Scientist: The target is bacterial DNA polymerase III subunit beta, possibly just one domain of it: MSRIESLKLKLRHEMPYISSKYGVSNLELFGSYVHNEQRESSDLDILVEFGKTIDLFAYIELENYLSDVLGIKVDLVLKDTLKPRIRESILREAIPI

The starting minibinder has 63 residues: RKLTFPEKREELKEDIKEFKEENGYYFDFIELMSYLIEKNGVITLEEYKEYKKIVIKILLELQ

Computed backbone of the complex, before any changes:
Amino acid sequence: MSRIESLKLKLRHEMPYISSKYGVSNLELFGSYVHNEQRESSDLDILVEFGKTIDLFAYIELENYLSDVLGIKVDLVLKDTLKPRIRESILREAIPI
Amino acid sequence: RKLTFPEKREELKEDIKEFKEENGYYFDFIELMSYLIEKNGVITLEEYKEYKKIVIKILLELQ
């Protein structure tokens, strides 16, 4: 199983929990890990959408939780906060979990 | 607009204060980030990531 496929499976397994607790409605992977250009120090870029409000502490807790589960530093990027050009660029390369 | 760390920090503090005054104690982190991104003209993904780190740091300090 490839690295990216392993990460997708772990994230899919977590979806019921993080959807219920944090309101996550969608996750997609992008960046260096999708292009197989990652280094040992590379963060895992995850594009996130929420179906409900989230406060600062819950957001930090979620990012840390996913980092722990995956064993890689996770960088959650809020899809809805991105300007259209950046969002479209990311979506062209993003893969669903 | 040029985004340097000292300018970003002080400007962000003022912007966050304005947001809290308009929206109250309870605010959605997504709404805050959207407000700040739009107001400060964050353009690239790298700027977004740096900006997010600074915003989180300020919010934790203001607790």
């Amino acid at each position: 199983m490839s690295r990216i496929e392993s990460l997708k499976l772990k994230l899919r397994h977590e979806m019921p929990y993080i959807s219920s607790k944090y309101g996550v409605s969608n996750l997609e992977l992008f960046g260096s890990y999708v292009h197989n250009e990652q280094r040992e120090s590379s963060d895992l870029d995850i594009l996130v959408e929420f179906g409900k409000t989230i406060d600062l502490f819950a957001y930090i807790e979620l990012e840390n939780y996913l980092s722990d589960v995956l064993g890689i530093k996770v960088d959650l990027v809020l899809k809805d906060t991105l300007k259209p050009r950046i969002r479209e660029s990311i979506l062209r390369e993003a893969i669903p979990i | 607009r040029k985004l340097t760390f000292p300018e970003k920090r002080e400007e962000l503090k003022e912007d966050i204060k304005e947001f809290k005054e308009e929206n109250g104690y309870y605010f959605d982190f997504i709404e805050l980030m959207s407000y700040l991104i739009e107001k400060n003209g964050v353009i690239t993904l790298e700027e977004y990531k740096e900006y997010k780190k600074i915003v989180i740091k300020i919010l934790l300090e203001l607790q």

Where do they meet?

Colleague: The binder's second and third helices cover a hydrophobic surface that includes target I54, L56, V77 and L78, bordered by the acidic D45, E63 and D75. None of these binders has been made or assayed; structures and binding effects alike are predictions.

Scientist: Take I37→V, T44→R and Q63→E. Binder I37 grazes target T81 and K83, T44 grazes target I86, and Q63 rests on target F57. Is predicted binding up, down or flat?

Colleague: Flat, so the starting design remains our reference for comparison. Each new residue keeps its predecessor's contacts, suggesting some tolerance at these positions.

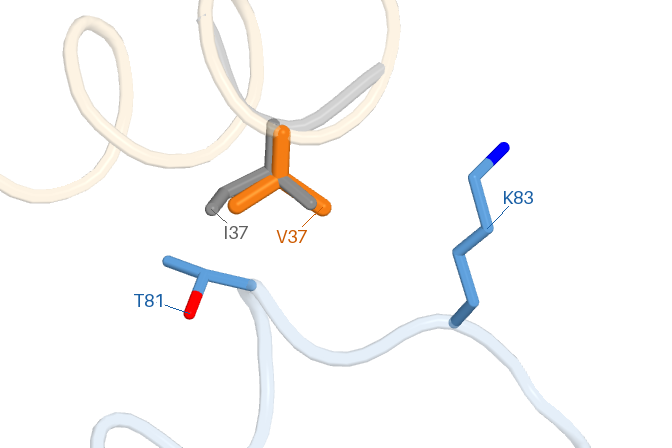
Binder I37→V, with the old side chain gray, the new one orange, and target T81 and K83 blue. Dashes in these pictures mark polar contacts in a single prediction; a bond that most other predictions lack is treated as absent in the text.

Scientist: Binder loop residue F27 brushes target I54 and D55. Does F27→H tighten or loosen the modelled complex?

Colleague: Neither, and the reference stays. Histidine also makes only glancing contact, now including target L56. Binder D28 loses its hydrogen bond to the target I54 backbone, at no evident cost here.

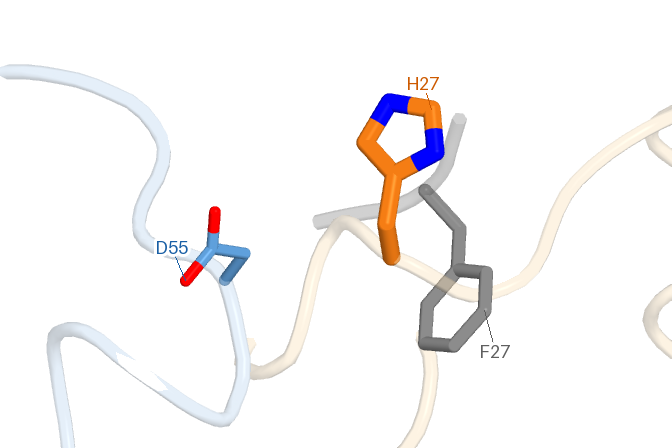
Binder F27→H beside target D55.

Scientist: Now M33→A, I37→Y and K52→L. Binder M33 lies against target L78 and T81, a helical turn from I37. Binder K52 pairs with target E63 and D75 and hydrogen-bonds to Y59 and the L76 backbone. True or false: binding changes very little.

Colleague: False; predicted binding deteriorates sharply, and the binder has no reliable placement. Losing both hydrophobic bulk and a paired charge could explain it, but the replacements' effects can't be separated.

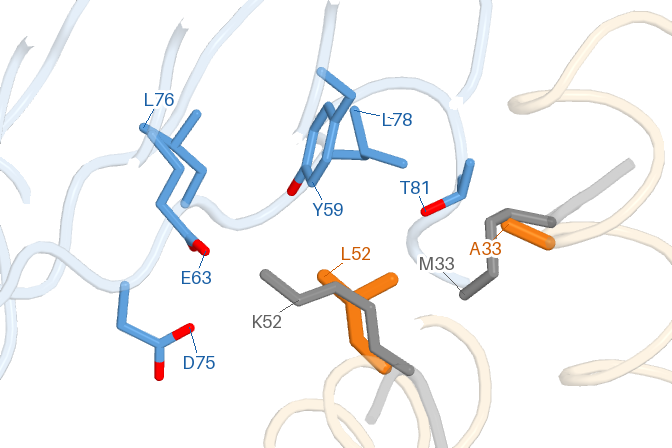
Binder K52→L and M33→A with target Y59, E63, D75, L76, L78 and T81.

Scientist: How would binding shift with D28→S, I30→Q and L45→F? Binder D28 touches target T53 and bonds to the I54 backbone, I30 meets target F50 and I54, and L45 meets target V77.

Colleague: It would likely weaken. Glutamine bonds to the backbone of target K52 and I54, and phenylalanine adds target F30, I86 and I90. But serine lacks aspartate's backbone bond, and binder K49 loses its salt bridge to target D75. The losses may outweigh the added contacts.

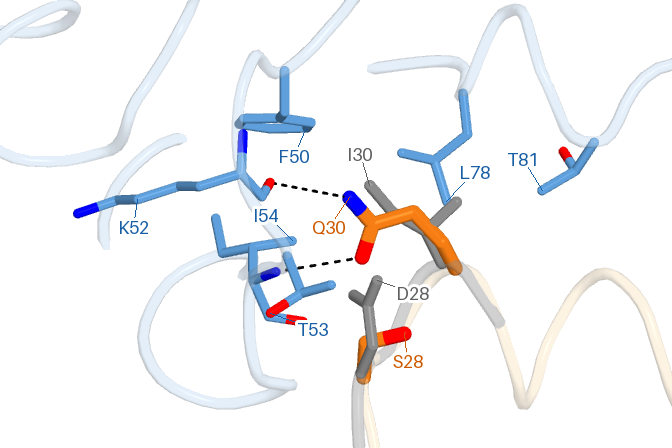
Binder I30→Q and D28→S near target F50, K52, T53 and I54.

Scientist: Give me a call on D28→H, F29→W and K49→Y. Binder D28 and F29 both bond to the target I54 backbone, with F29 nestled among target I54, L56, Y59 and L78. Binder K49 pairs with target D45 and D75. Keep, cut or indifferent?

Colleague: Cut; computed binding worsens greatly, leaving no trustworthy pose. Tryptophan may crowd the hydrophobic patch, and tyrosine cannot form salt bridges, though neither is examined alone.

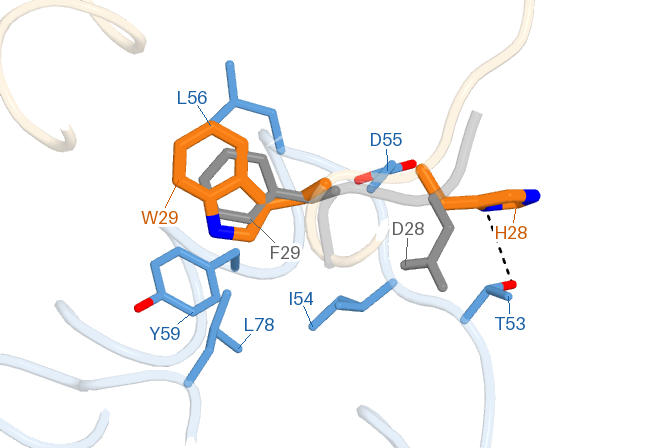
Binder F29→W and D28→H with target T53, I54, L56, Y59 and L78.

Scientist: What's the outcome of D28→I alone, replacing that loop aspartate beside target T53 and I54?

Colleague: A reduction in predicted binding, with the binder's position uncertain. Isoleucine's side chain cannot accept a hydrogen bond, so it probably suits this stretch of target backbone poorly.

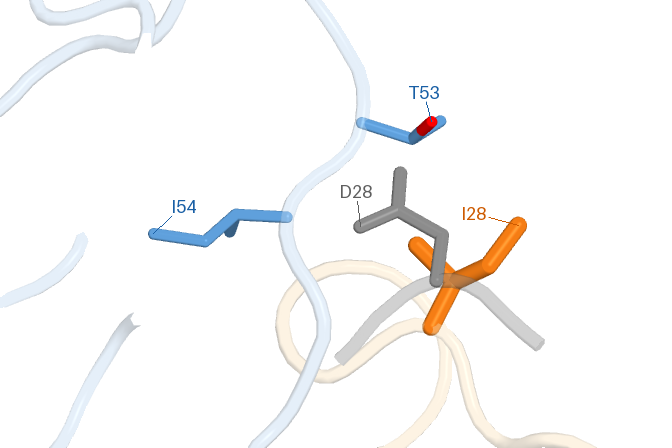
Binder D28→I beside target T53 and I54.

Scientist: Consider F29→I, M33→H and K52→E. Binder F29 and M33 share target L78, while K52 pairs with target E63 and D75. Up, down or flat?

Colleague: Far down, in the prediction, with no dependable complex to inspect. Glutamate would face like charges, and the other replacements may disturb hydrophobic packing. Any of them could contribute.

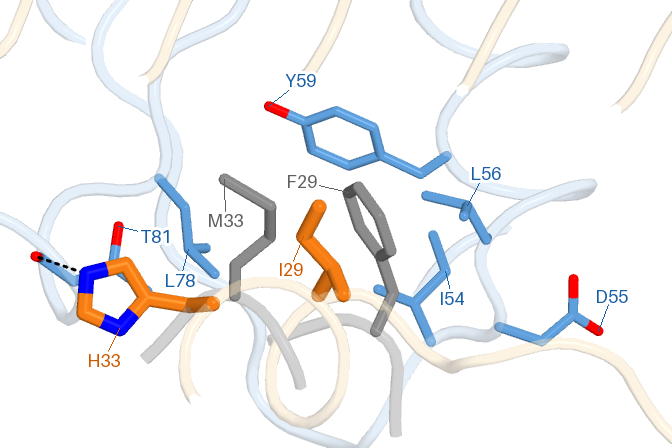
Binder F29→I and M33→H with target I54, L56, Y59, L78 and T81.

Scientist: Binder Y48, in helix 3, lies against target V77 and L82 and hydrogen-bonds to T81 and the L78 backbone. Does Y48→W tighten or loosen the complex?

Colleague: It tightens the modelled complex, and this design becomes the reference. Tryptophan keeps the other contacts but trades the backbone bond for packing against target L78. Binder L45 also gains target F30 and I90. The larger ring probably covers this nonpolar surface better.

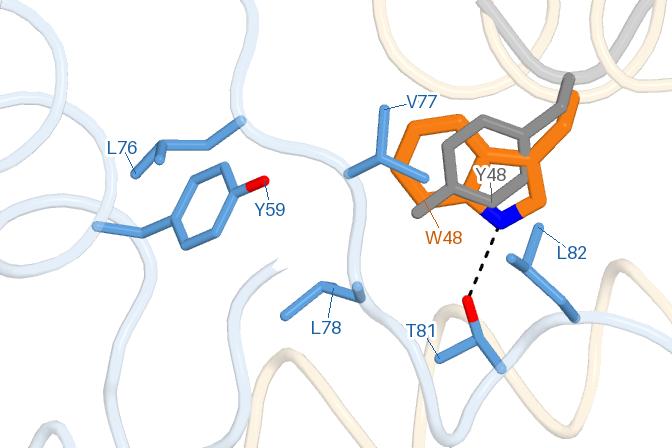
Binder Y48→W with target V77, L78, T81 and L82.

Scientist: Next are E21→K, S34→A and W48→Y. Binder E21 has no stable partner on the target, S34 skims target D80 and T81, and W48 covers target V77, L78 and L82. True or false: binding hardly changes.

Colleague: False; predicted binding deteriorates. Tyrosine recovers the target L78 backbone bond but gives up the packing there, while alanine settles against target T81. That fits a preference for tryptophan, although the accompanying replacements could matter.

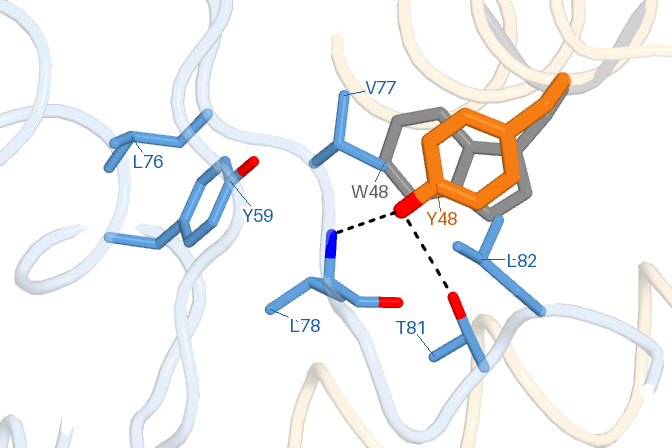
Binder W48→Y with target V77, L78, T81 and L82.

Scientist: How would binding shift with M33→S, in helix 2, where methionine spans target L78 and T81?

Colleague: It is predicted to weaken greatly. Serine still touches target T81 but no longer reaches L78, and binder D28 loses its backbone bond. A long nonpolar side chain seems needed to fill this space.

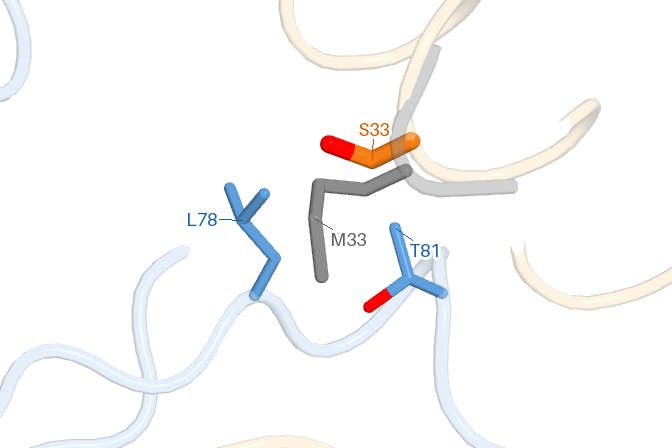
Binder M33→S with target L78 and T81.

Scientist: Keep, cut or indifferent on E38→K, K49→Q and Q63→N? In the reference, binder E38 pairs with target K83, K49 pairs with target D45 and D75, and Q63 leans on target F57.

Colleague: Cut; modelled binding worsens. Binder K38 and N63 make no lasting contact, and Q49 offers the two acids hydrogen bonds instead of salt bridges. Poorer charge matching is a plausible cause, with no single replacement isolated.

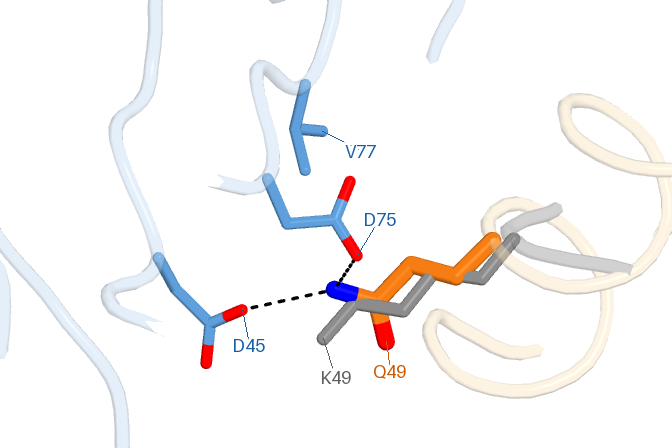
Binder K49→Q with target D45, D75 and V77.

Scientist: What comes of D28→N, L45→I and L60→K? Binder D28 bonds to the target I54 backbone, L45 contacts target F30, V77 and I90, and L60 contacts target L56 and F57.

Colleague: A drop in expected binding. Isoleucine keeps leucine's partners, but asparagine loses the backbone bond and lysine only grazes target L56 and I60. Those two losses are the likelier causes.

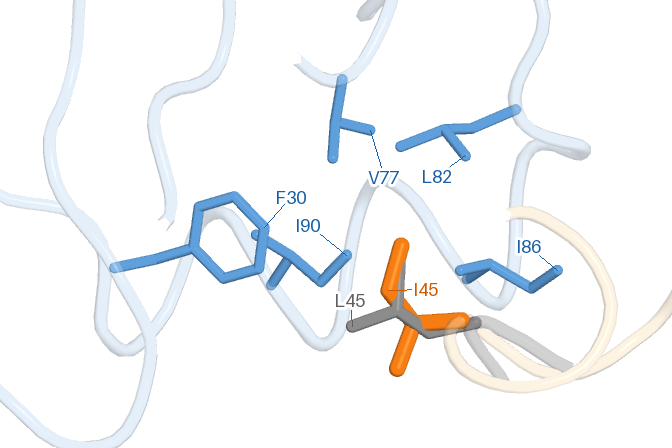
Binder L45→I with target F30, V77 and I90.

Scientist: And L60→F alone, replacing the helix 3 leucine against target L56 and F57: up, down or flat?

Colleague: Flat, as computed, so leucine stays. Phenylalanine contacts target I60 instead, while binder I56 loses that contact. Hydrophobic packing seems to be redistributed without a net gain.

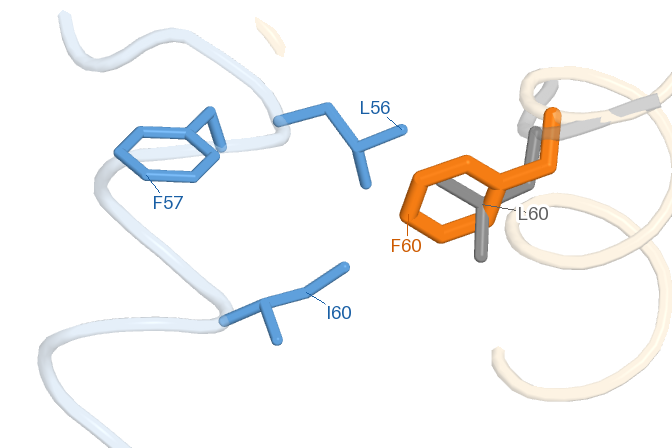
Binder L60→F with target L56, F57 and I60.

Scientist: Does K52→M tighten or loosen the complex? That binder lysine lies along target Y59, pairs with E63 and D75, and bonds to the L76 backbone.

Colleague: It loosens the modelled complex severely, and no convincing pose emerges. Methionine has similar length but lacks the charged tip, which points to the amino group as the important part. That also fits the designs carrying leucine or glutamate here.

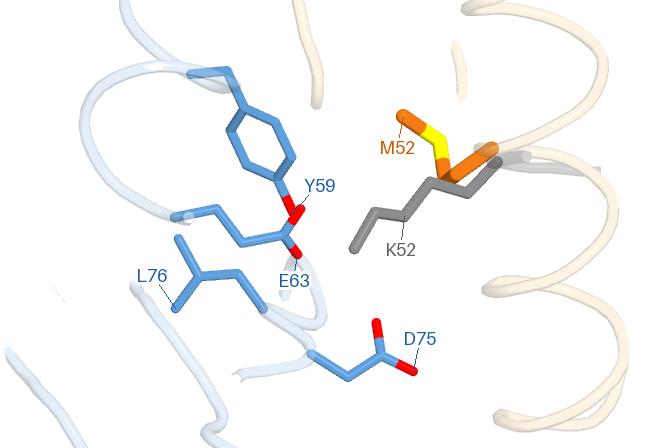
Binder K52→M, laid onto the earlier design's pose, with target Y59, E63, D75 and L76.

Scientist: Take F29→G, L45→V and I56→W. Binder F29 meets target L56, Y59 and L78; L45 meets target F30, V77 and I90; and I56 meets target L56 and I60. True or false: little changes.

Colleague: False; predicted binding deteriorates badly, and the new contacts can't be read reliably. Glycine removes the ring and may destabilize helix 2, valine shortens the reach, and tryptophan may clash. Their shares are unknown.

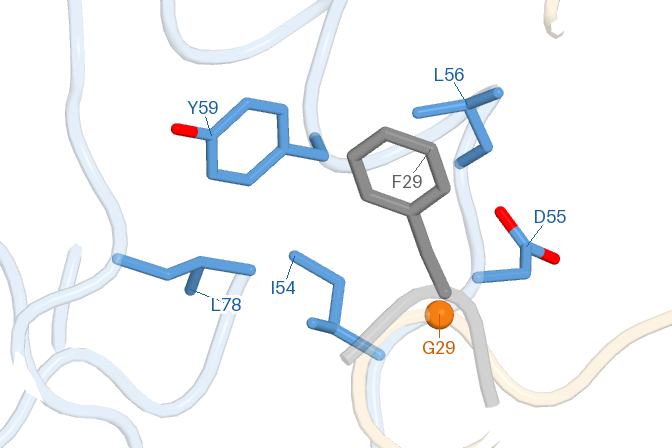
Binder F29→G with target I54, L56, Y59 and L78.

Scientist: How would binding shift with I30→V? This helix 2 isoleucine touches target F50, I54 and L78.

Colleague: It is expected to strengthen, making this design, with W48 and V30, the reference. Valine keeps only target L78, while binder K52 regains a hydrogen bond to target Y59. A smaller side chain may let the binder settle better, but the contacts don't clearly explain the gain.

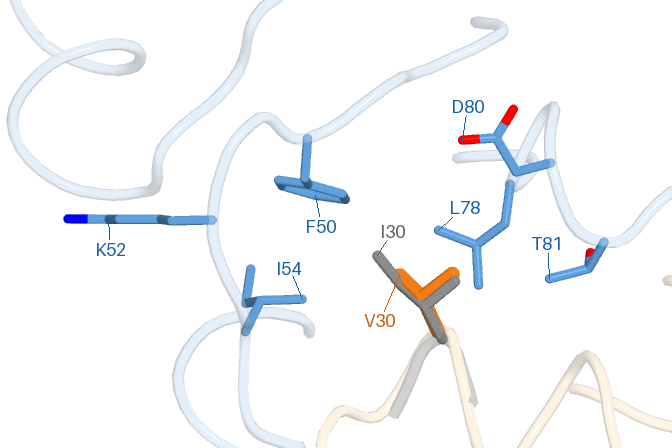
Binder I30→V with target F50, I54 and L78.

Scientist: Your call on F27→Y, D28→S and I37→L? Binder F27 brushes target I54 and D55, D28 bonds to the target I54 backbone, and I37 skims target T81 and K83.

Colleague: Cut; predicted binding worsens. Tyrosine has no steady partner, and leucine gains packing against target T81 as binder M33 loses it. Serine again lacks the backbone bond, a recurring suspect, though not isolated here.

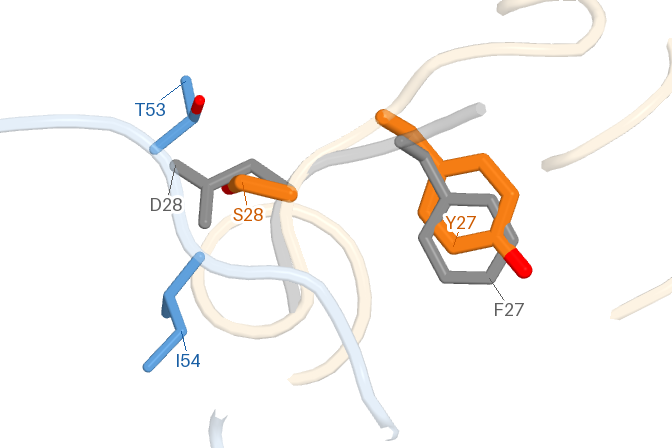
Binder D28→S and F27→Y beside target T53 and I54.

Scientist: What's the outcome of I37→K, at that helix 2 position lightly touching target T81 and K83?

Colleague: A large reduction in computed binding, with no well-defined pose. Repulsion from target K83 is one possibility; disturbing the binder's own packing is another. Light contact doesn't guarantee that a position accepts anything.

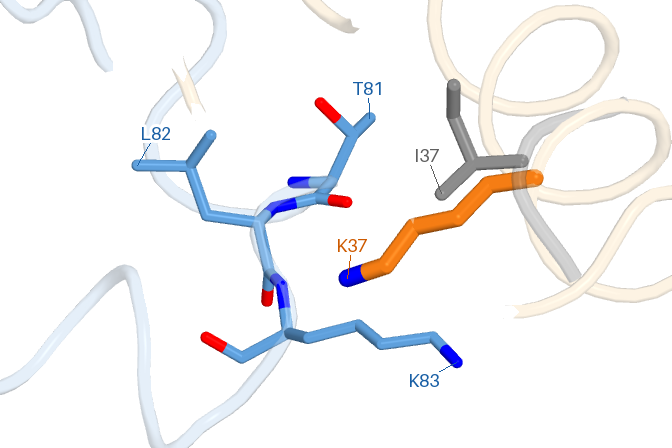
Binder I37→K with target T81, L82 and K83.

Scientist: Consider G41→D, I43→D and T44→S in the loop between helices 2 and 3. Binder G41 has no steady target contact, while I43 and T44 graze target I86. Up, down or flat?

Colleague: Up, in the prediction, and all three enter the reference. Binder D41 forms a salt bridge with target K83, while D43 and S44 still only graze target I86. The new charge pair is the likeliest explanation, but the gain belongs to the set.

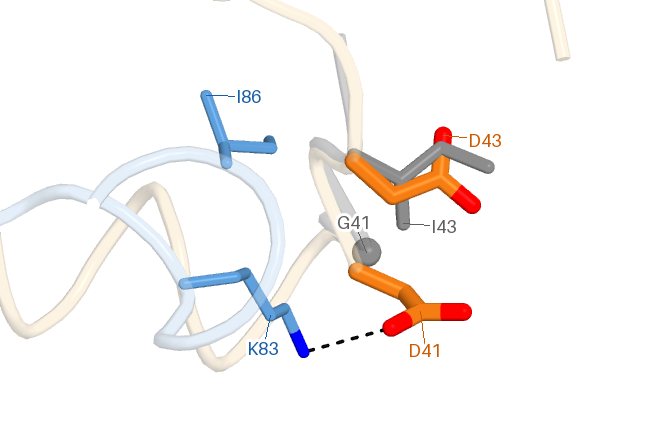
Binder I43→D and G41→D with target K83 and I86.

Scientist: Which design is best overall?

Colleague: The one carrying I30→V, G41→D, I43→D, T44→S and Y48→W. It is predicted to bind far better than the start, with a confidently modelled interface. Its sequence is: RKLTFPEKREELKEDIKEFKEENGYYFDFVELMSYLIEKNDVDSLEEWKEYKKIVIKILLELQ

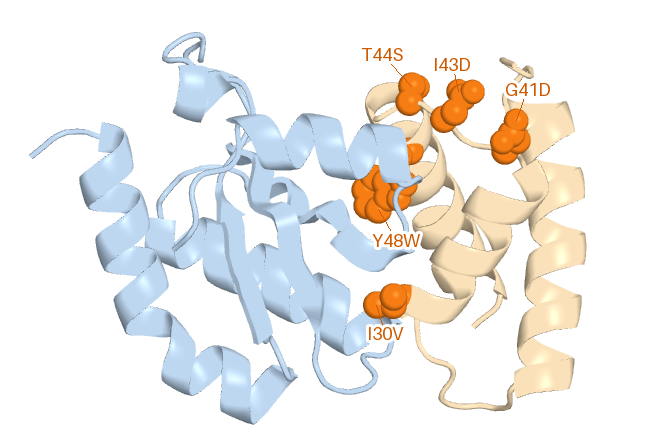
The whole final complex, with the target pale blue, the binder pale orange, and side chains that differ from the start as orange spheres.

Scientist: So what does this target want from a binder?

Colleague: The predictions favor a fitted hydrophobic center around target L78: tryptophan at binder position 48, a long nonpolar methionine at 33 and a compact valine at 30. Binder F29, L45 and I56 extend that surface, though none is replaced alone, and position 60 accepts leucine or phenylalanine.

Around that center, they favor matched polar groups: binder K52 against target E63 and D75, and aspartate at binder 28 beside the target I54 backbone. Less directly, they support binder K49 against target D45 and D75, and an acidic loop near target K83. They disfavor removing the positive charge at binder 52, shrinking 33 to serine, replacing aspartate at 28, or placing lysine at 37.